The target was a bacterial YCII-related domain-containing protein.

Target sequence: MKYLLLVHHDEEAFAKMSAATRAQLLAESIQLCHRLNGKGQYVHASPLQPAATGAIVRVRDGKPTVTDGPFIETHEQLAGYFLIDAKDRDDAIRIAGLVPGARIGSVEVRPLREITGLPRE

Starting nanobody, numbered sequentially along the chain: QLQLVESGGGLVQAGGSLRLSCTASGSTAFMGWFRQGPGKEREFVAYILVSDGSTYYADSVKGRFTISRDNAKNTLYLQMNSLKSEDTAVYYCAAISTEEPDGLVWGKGTRVTVSS

The two are predicted to dock like this:
């Protein structure tokens, strides 16, 4: 069953880390991706650019609006994701604990809602 | 900017051995080998995590290939034993810079050809 792991961290605290520490976290994340792929549990993953590079789009009464940056300023912002194929919820939570970002922030575990009619890969 | 220079590729008979080298121009947190066979996508071979020396191998090479690193020379090695025709590929060194950790930096590659 597929789960989305949403990695959140404090961007100010992350930027204050040494470049060597940030390199180590990235290396461990890439390591996890390859280990998961070796078990058939990797689907996709990516770090994201800072929240300030994002945009919020709303449509009300057919009228779109666009605002730059995150929807709400919070201590932790979305920083990346893993899409995995896990046995069950407990297995997905176990894998989330292996994500390096879990040590410096939070990992939200969310099961995918499987639907029909989407484009095939 | 981190530079990676591979060497040690060549032509070898099936069942033979070859050792690849990759020298990094700067400090790294991760070093690994990837390969791209004819008509195939680039695939993972092996890596070493510099902080603790832990290694990981693709199933297709496990038991035949050994990755190692010489910290003093800032050089990564891949010892390839029991080579098979399906190991024929361009082998790429990849690393994460501790100075600019924005993803993998790639070498230009070294060609390995395994003849039957």
């Amino acid at each position: 069953m597929k789960y989305l792991l949403l990695v959140h961290h404090d961007e100010e605290a992350f930027a204050k880390m040494s470049a060597a520490t940030r390199a180590q976290l990235l290396a461990e994340s890439i390591q996890l991706c390859h280990r998961l792929n070796g078990k058939g549990q990797y689907v996709h993953a990516s770090p994201l650019q800072p929240a300030a590079t994002g945009a919020i789009v709303r449509v009300r009464d057919g009228k779109p609006t666009v605002t730059d940056g995150p929807f709400i300023e919070t201590h932790e912002q979305l920083a990346g994701y893993f899409l995995i194929d896990a046995k069950d919820r407990d297995d997905a939570i176990r894998i989330a604990g292996l994500v390096p970002g879990a040590r410096i922030g939070s990992v939200e575990v969310r099961p995918l809602r499987e639907i029909t009619g989407l484009p095939r890969e | 900017q981190l530079q990676l220079v591979e060497s040690g590729g060549g032509l070898v008979q099936a069942g033979g051995s070859l050792r690849l080298s990759c020298t990094a121009s700067g400090s790294t947190a991760f070093m690994g080998w990837f390969r791209q066979g004819p008509g195939k996508e680039r695939e993972f071979v092996a890596y070493i995590l510099v902080s603790d020396g832990s290694t990981y191998y693709a199933d297709s090479v496990k038991g035949r290939f050994t990755i190692s690193r010489d910290n003093a020379k800032n050089t990564l090695y891949l010892q390839m034993n029991s080579l098979k025709s399906e190991d024929t590929a361009v082998y790429y060194c990849a690393a994460i810079s501790t100075e600019e950790p924005d993803g993998l930096v790639w070498g230009k590659g070294t060609r390995v050809t395994v003849s039957s």

All structures and binding effects below are model predictions, and experiments might show something different.

The first mutant was Ala29→Val, at a binder alanine that rested against the target's Ala23. Computed binding went down, and the nanobody could no longer be placed reliably on the target. With no trustworthy contacts to inspect, one can only infer that a branched side chain needed more room than this spot offered.

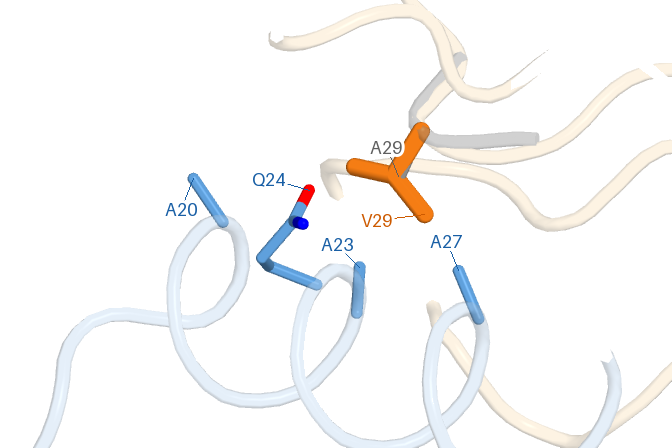
Ala29→Val laid onto the baseline pose, with the old side chain gray, the new one orange, and target Ala20, Ala23, Gln24 and Ala27 blue. Throughout, dashed lines are the polar contacts of just the one model drawn; some don't hold up in repeat predictions, and the text doesn't count them.

Ala29→Leu put a longer side chain at the same contact with target Ala23. It lowered computed binding too, again without a dependable pose. Leucine branches farther from the backbone than valine, so the shared problem was probably size rather than branch position.

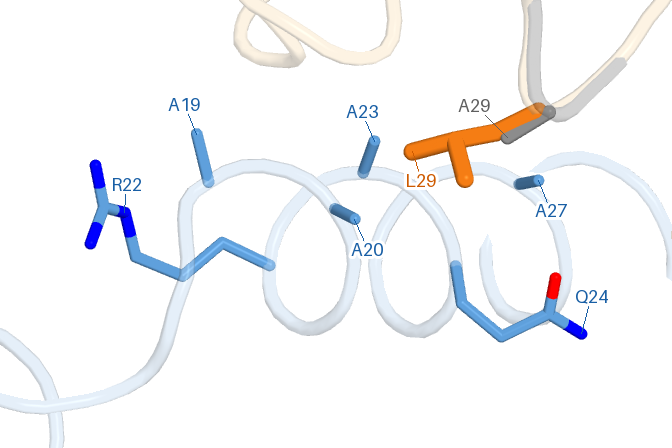
Ala29→Leu laid onto the baseline pose, near target Ala19, Ala20, Arg22, Ala23, Gln24 and Ala27.

Thr98→Leu replaced a residue that touched target Ala20 and Ala23 and formed a backbone-to-backbone hydrogen bond with Ala20. Computed binding fell, and no clear binding mode emerged. Leucine has the same backbone groups to offer, but its greasy side chain may have shifted the loop that presented them.

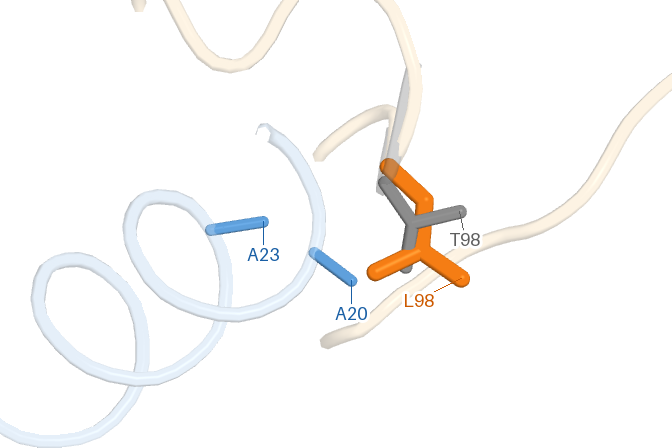
Thr98→Leu with target Ala20 and Ala23.

Tyr56→Trp enlarged an aromatic residue lying against target His34 and Arg35. Computed binding stayed about level, so the starting design remained the baseline. Tryptophan touched Arg35 but not His34, and its extra ring surface apparently brought no net benefit.

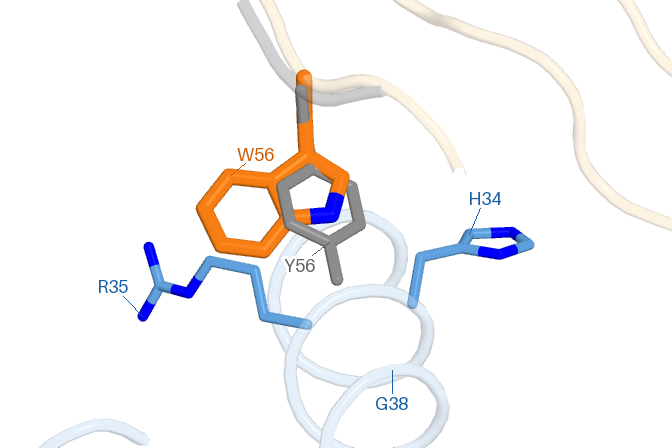
Tyr56→Trp with target His34, Arg35 and Gly38.

Binder Leu104 made a hydrophobic contact with target Ile30, and the next change was Leu104→Tyr. Computed binding dropped sharply, leaving no convincing pose. Leucine and isoleucine are natural packing partners, and a longer, rigid ring with a polar tip probably did not fit the same space.

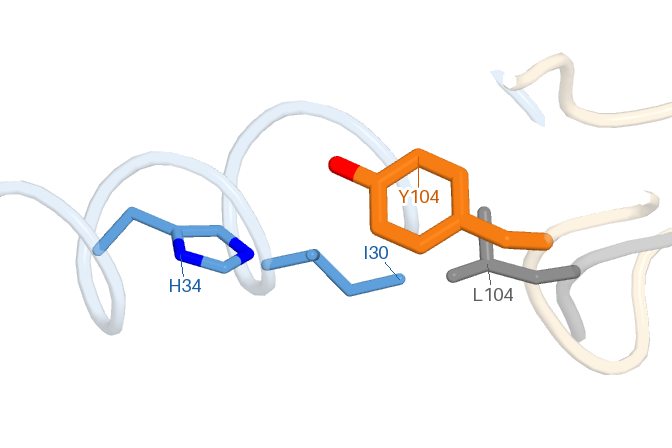
Leu104→Tyr with target Ile30 and His34.

Gly103→Asp added a charged side chain where the binder only grazed target Leu26. Computed binding went up, and this mutant became the baseline. Aspartate was just as marginal a partner for Leu26, but binder Leu49 gained contact with target Gln31, and binder Pro101 with target Ala19. The benefit looked indirect, perhaps because replacing a flexible glycine steadied the loop.

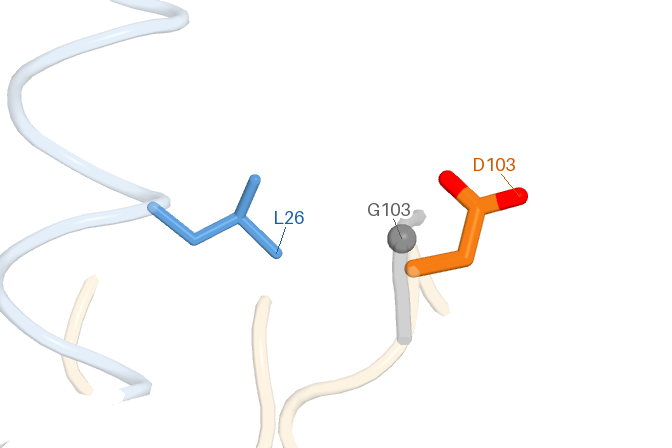
Gly103→Asp with target Leu26.

On that baseline, Pro101→Tyr altered a residue nestled against target Ala19, Arg22 and Ala23. The result was a large fall in computed binding. The pose became uncertain, plausibly because proline had both constrained the loop and supplied a compact surface for the helix, two jobs that tyrosine could not take over.

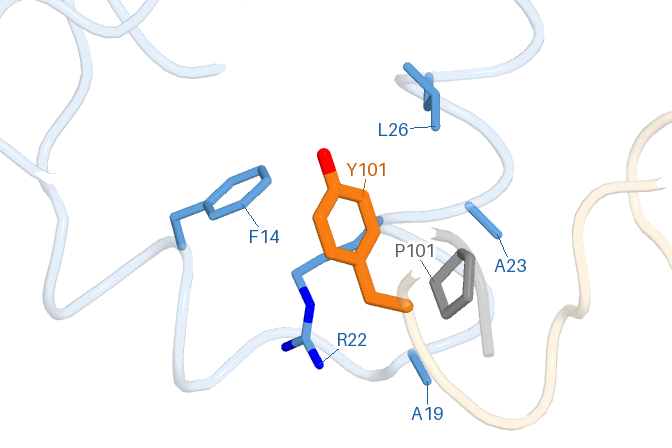
Pro101→Tyr with target Phe14, Ala19, Arg22, Ala23 and Leu26.

Thr98→Glu returned to the threonine that lay on target Ala20 and Ala23 and bonded to the Ala20 backbone. Computed binding hardly moved, and threonine stayed. Glutamate preserved the packing and the hydrogen bond, suggesting that a longer side chain was acceptable here if it was polar.

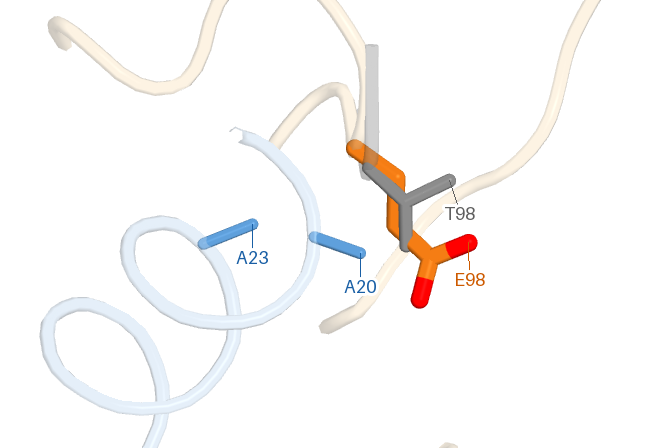
Thr98→Glu with target Ala20 and Ala23.

Leu49→Phe introduced a ring where leucine touched target Ala27 and Gln31. Computed binding was essentially unchanged, and the change was not kept. Phenylalanine also reached target Gln24 and Glu28, but binder Phe30 lost target Ile30, binder Tyr56 lost target His34, and binder Tyr47 lost a hydrogen bond to target Arg35. The gains and losses seemed to cancel.

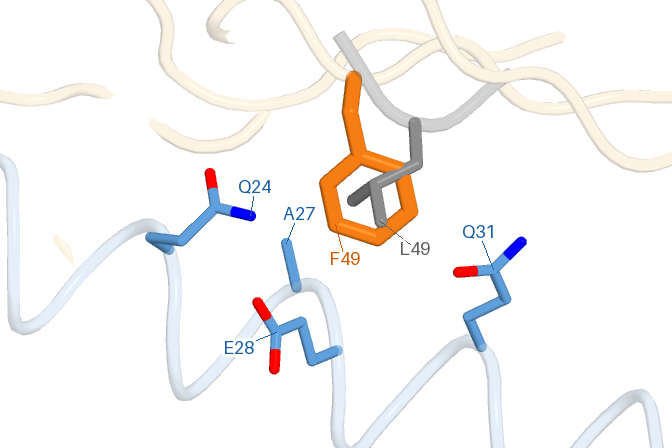
Leu49→Phe with target Gln24, Ala27, Glu28 and Gln31.

Thr98→Val swapped a hydroxyl for a methyl in the residue beside target Ala20 and Ala23. This brought computed binding down. Valine merely brushed target Ala19, and the backbone hydrogen bond disappeared, as did the links from binder Tyr47 to target Arg35 and binder Tyr56 to target His34. Since valine is nearly threonine's shape, this result, alongside leucine and glutamate, pointed to polarity as what helped keep the loop in place.

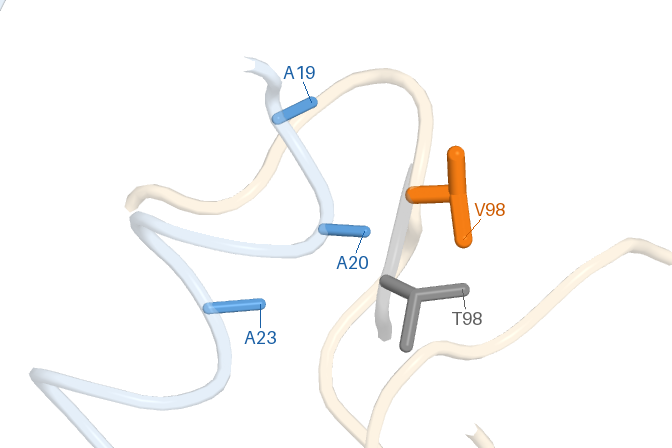
Thr98→Val with target Ala19, Ala20 and Ala23.

Thr55→Pro changed a residue that had only a glancing contact with target Arg35. Computed binding rose sharply, and Pro55 joined Asp103 in the baseline. Proline itself had no lasting contact with the target, but the interface rearranged. Binder Tyr47 traded its hydrogen bonds to target Gln31 and Arg35 for one to the Gln31 backbone and packing against His34, while binder Phe30 exchanged target Ile30 for Gln31. Proline's restricted backbone may have favored a better fit of the neighboring residues to the helix.

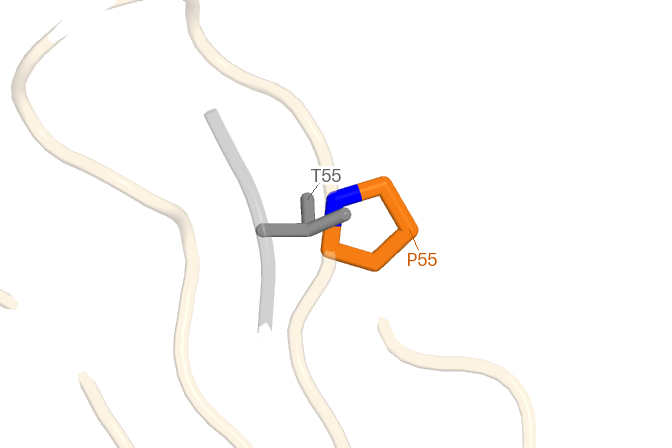
Thr55→Pro, with no target residue close enough to be drawn.

Leu49→Phe then came up again, with the leucine now only skimming target Gln31 and Arg35. This time computed binding went down steeply. The ring lay against target Ala27, Glu28 and Gln31, but binder Phe30 and the backbone of binder Ile48 both let go of Gln31, and binder Val50 lost target Gln24. The rearranged interface probably had less room for the ring, so a previously neutral change had become costly.

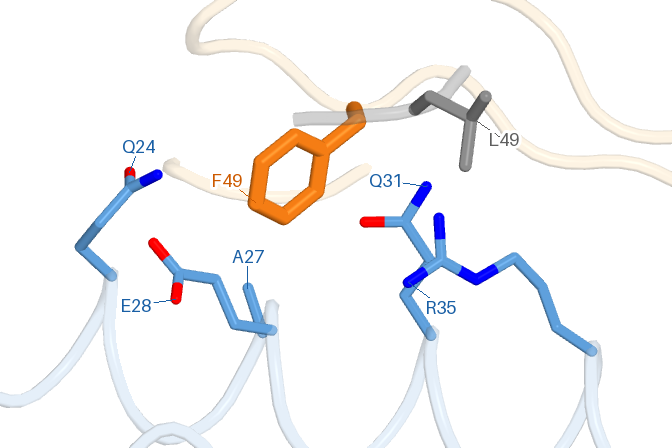
Leu49→Phe with target Gln24, Ala27, Glu28, Gln31 and Arg35.

Ile48→Phe involved a residue that hydrogen-bonded to target Gln31 through its own backbone. Computed binding held steady, and isoleucine was retained. Phenylalanine made the same bond, which presumably depended little on the side chain attached.

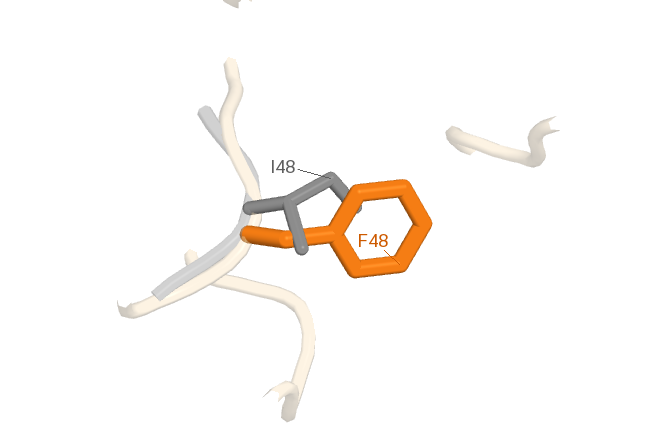
Ile48→Phe, with no target residue near enough to be shown.

Tyr56→Leu removed the ring that leaned on target Arg35. Computed binding declined. Leucine still touched Arg35, so the contacts alone did not explain the loss. A purely aliphatic side chain may be a poorer partner for arginine's flat, charged end than an aromatic or polar one.

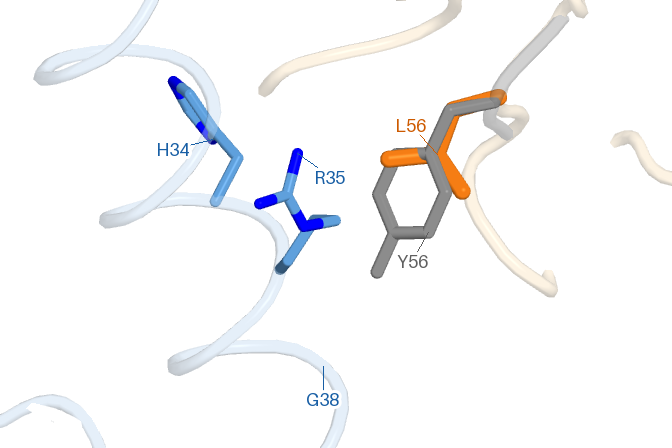
Tyr56→Leu with target His34, Arg35 and Gly38.

Val50→His replaced a residue that sat among target Gln24, Ala27, Glu28 and Gln31, with its backbone hydrogen-bonded to Gln31. Computed binding went down. Histidine kept no consistent hold on the target, binder Tyr47 lost target His34, and binder Ile48 lost its bond to Gln31, although binder Phe30 regained target Ile30. The larger, more polar ring likely could not sit as close to the helix as valine had.

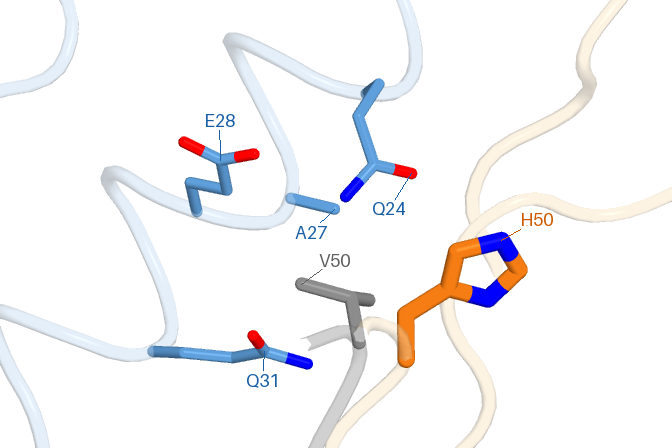
Val50→His with target Gln24, Ala27, Glu28 and Gln31.

Tyr47→Ser shortened a residue that packed against target Gln31 and His34 and bonded to the Gln31 backbone. Computed binding increased, and Ser47 was carried into the baseline. Serine also hydrogen-bonded to Gln31, while binder Phe30 recovered target Ile30 and binder Leu49 gained target Ala27 and Glu28. In exchange, binder Ile48 lost its bond to Gln31, and binder Val50 lost target Gln24 and Glu28. Removing the ring may have let the neighboring hydrophobic residues settle onto the helix while a polar link survived.

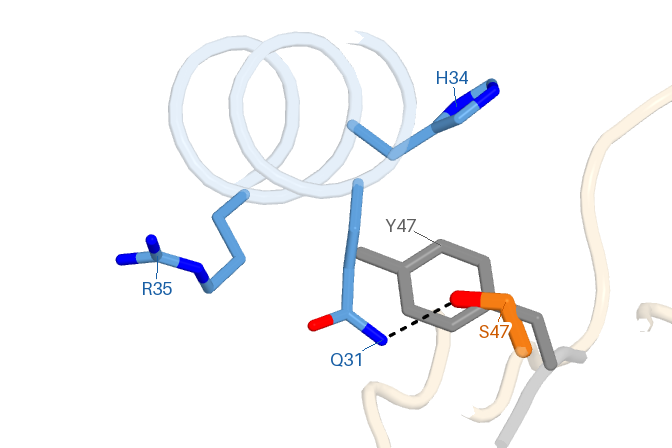
Tyr47→Ser with target Gln31, His34 and Arg35.

Tyr56→Gln was made where tyrosine now touched target Gln31, His34 and Arg35. There was no appreciable shift in computed binding, and the baseline kept tyrosine. Glutamine reached the same residues, suggesting that its flat, polar amide could stand in for an aromatic ring.

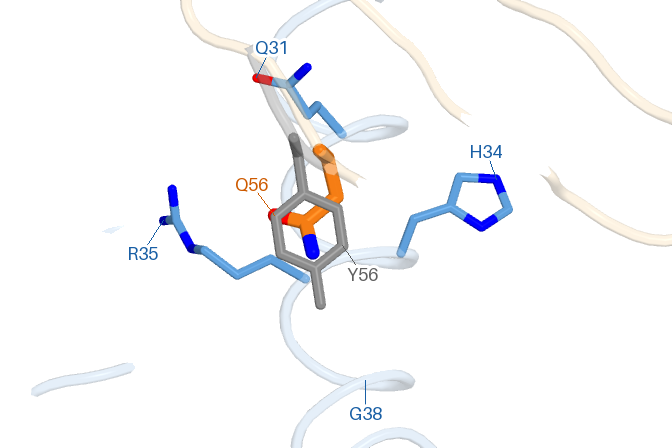
Tyr56→Gln with target Gln31, His34, Arg35 and Gly38.

Ile48→Thr put a smaller, polar residue at a position that by then scarcely reached target Gln31. Computed binding remained about the same, and the change was left out. Threonine's contact was equally faint, consistent with this side chain contributing little to the interface.

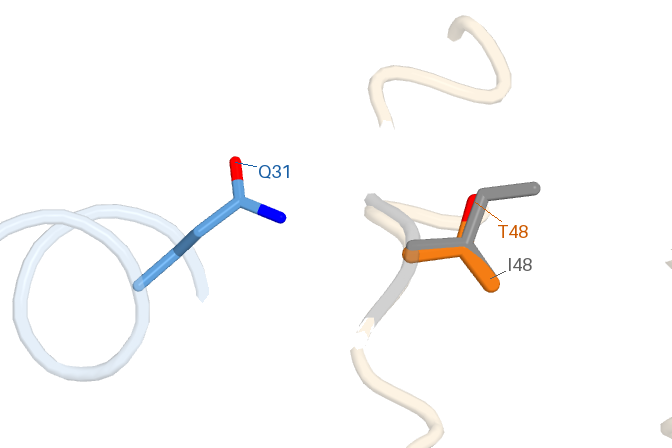
Ile48→Thr with target Gln31.

The best design combined Tyr47→Ser, Thr55→Pro and Gly103→Asp, and its computed binding was far above that of the starting nanobody.

Final sequence: QLQLVESGGGLVQAGGSLRLSCTASGSTAFMGWFRQGPGKEREFVASILVSDGSPYYADSVKGRFTISRDNAKNTLYLQMNSLKSEDTAVYYCAAISTEEPDDLVWGKGTRVTVSS

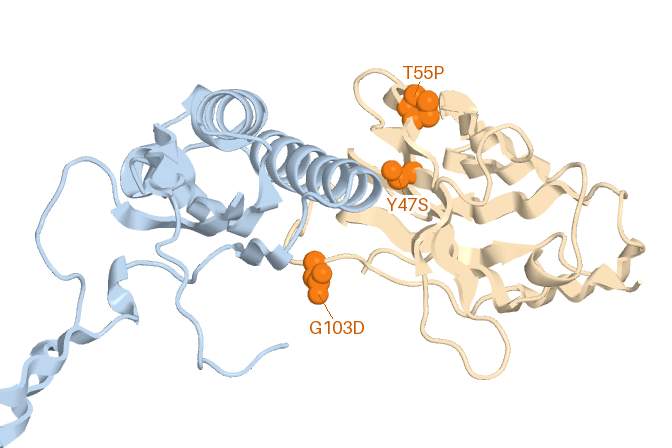
The whole final complex, with the target pale blue, the binder pale orange, and the side chains that differ from the start as orange spheres.

Overall, the predictions favored a binder that lay closely along the target's helical stretch from Ala19 to Arg35. At the alanine-rich end, that meant a small Ala29, a compact Pro101, and a polar residue at binder position 98, threonine or glutamate, whose backbone bonded to target Ala20. In the middle, binder Phe30, Ile96 and Leu104 covered target Ile30 with hydrophobic side chains, and farther along, binder Phe34 and Phe44 met target His34. Of those five, only Leu104 was varied.

Around the target's glutamines, the favored design used small polar residues: binder Ser51 bonded to Gln24, and Ser47 and the backbone of Ser54 to Gln31. Nearby, the predictions favored modest aliphatic side chains at binder positions 49 and 50, and an aromatic ring or amide at 56 against target Arg35, while position 48 was tolerant. Binder Pro55 and Asp103 raised computed binding with almost no direct contact, probably by shaping the backbone. The changes to avoid, as modelled, were extra bulk at binder positions 29, 50, 101 and 104, leucine or valine at 98, leucine at 56, and phenylalanine at 49 once Pro55 was present.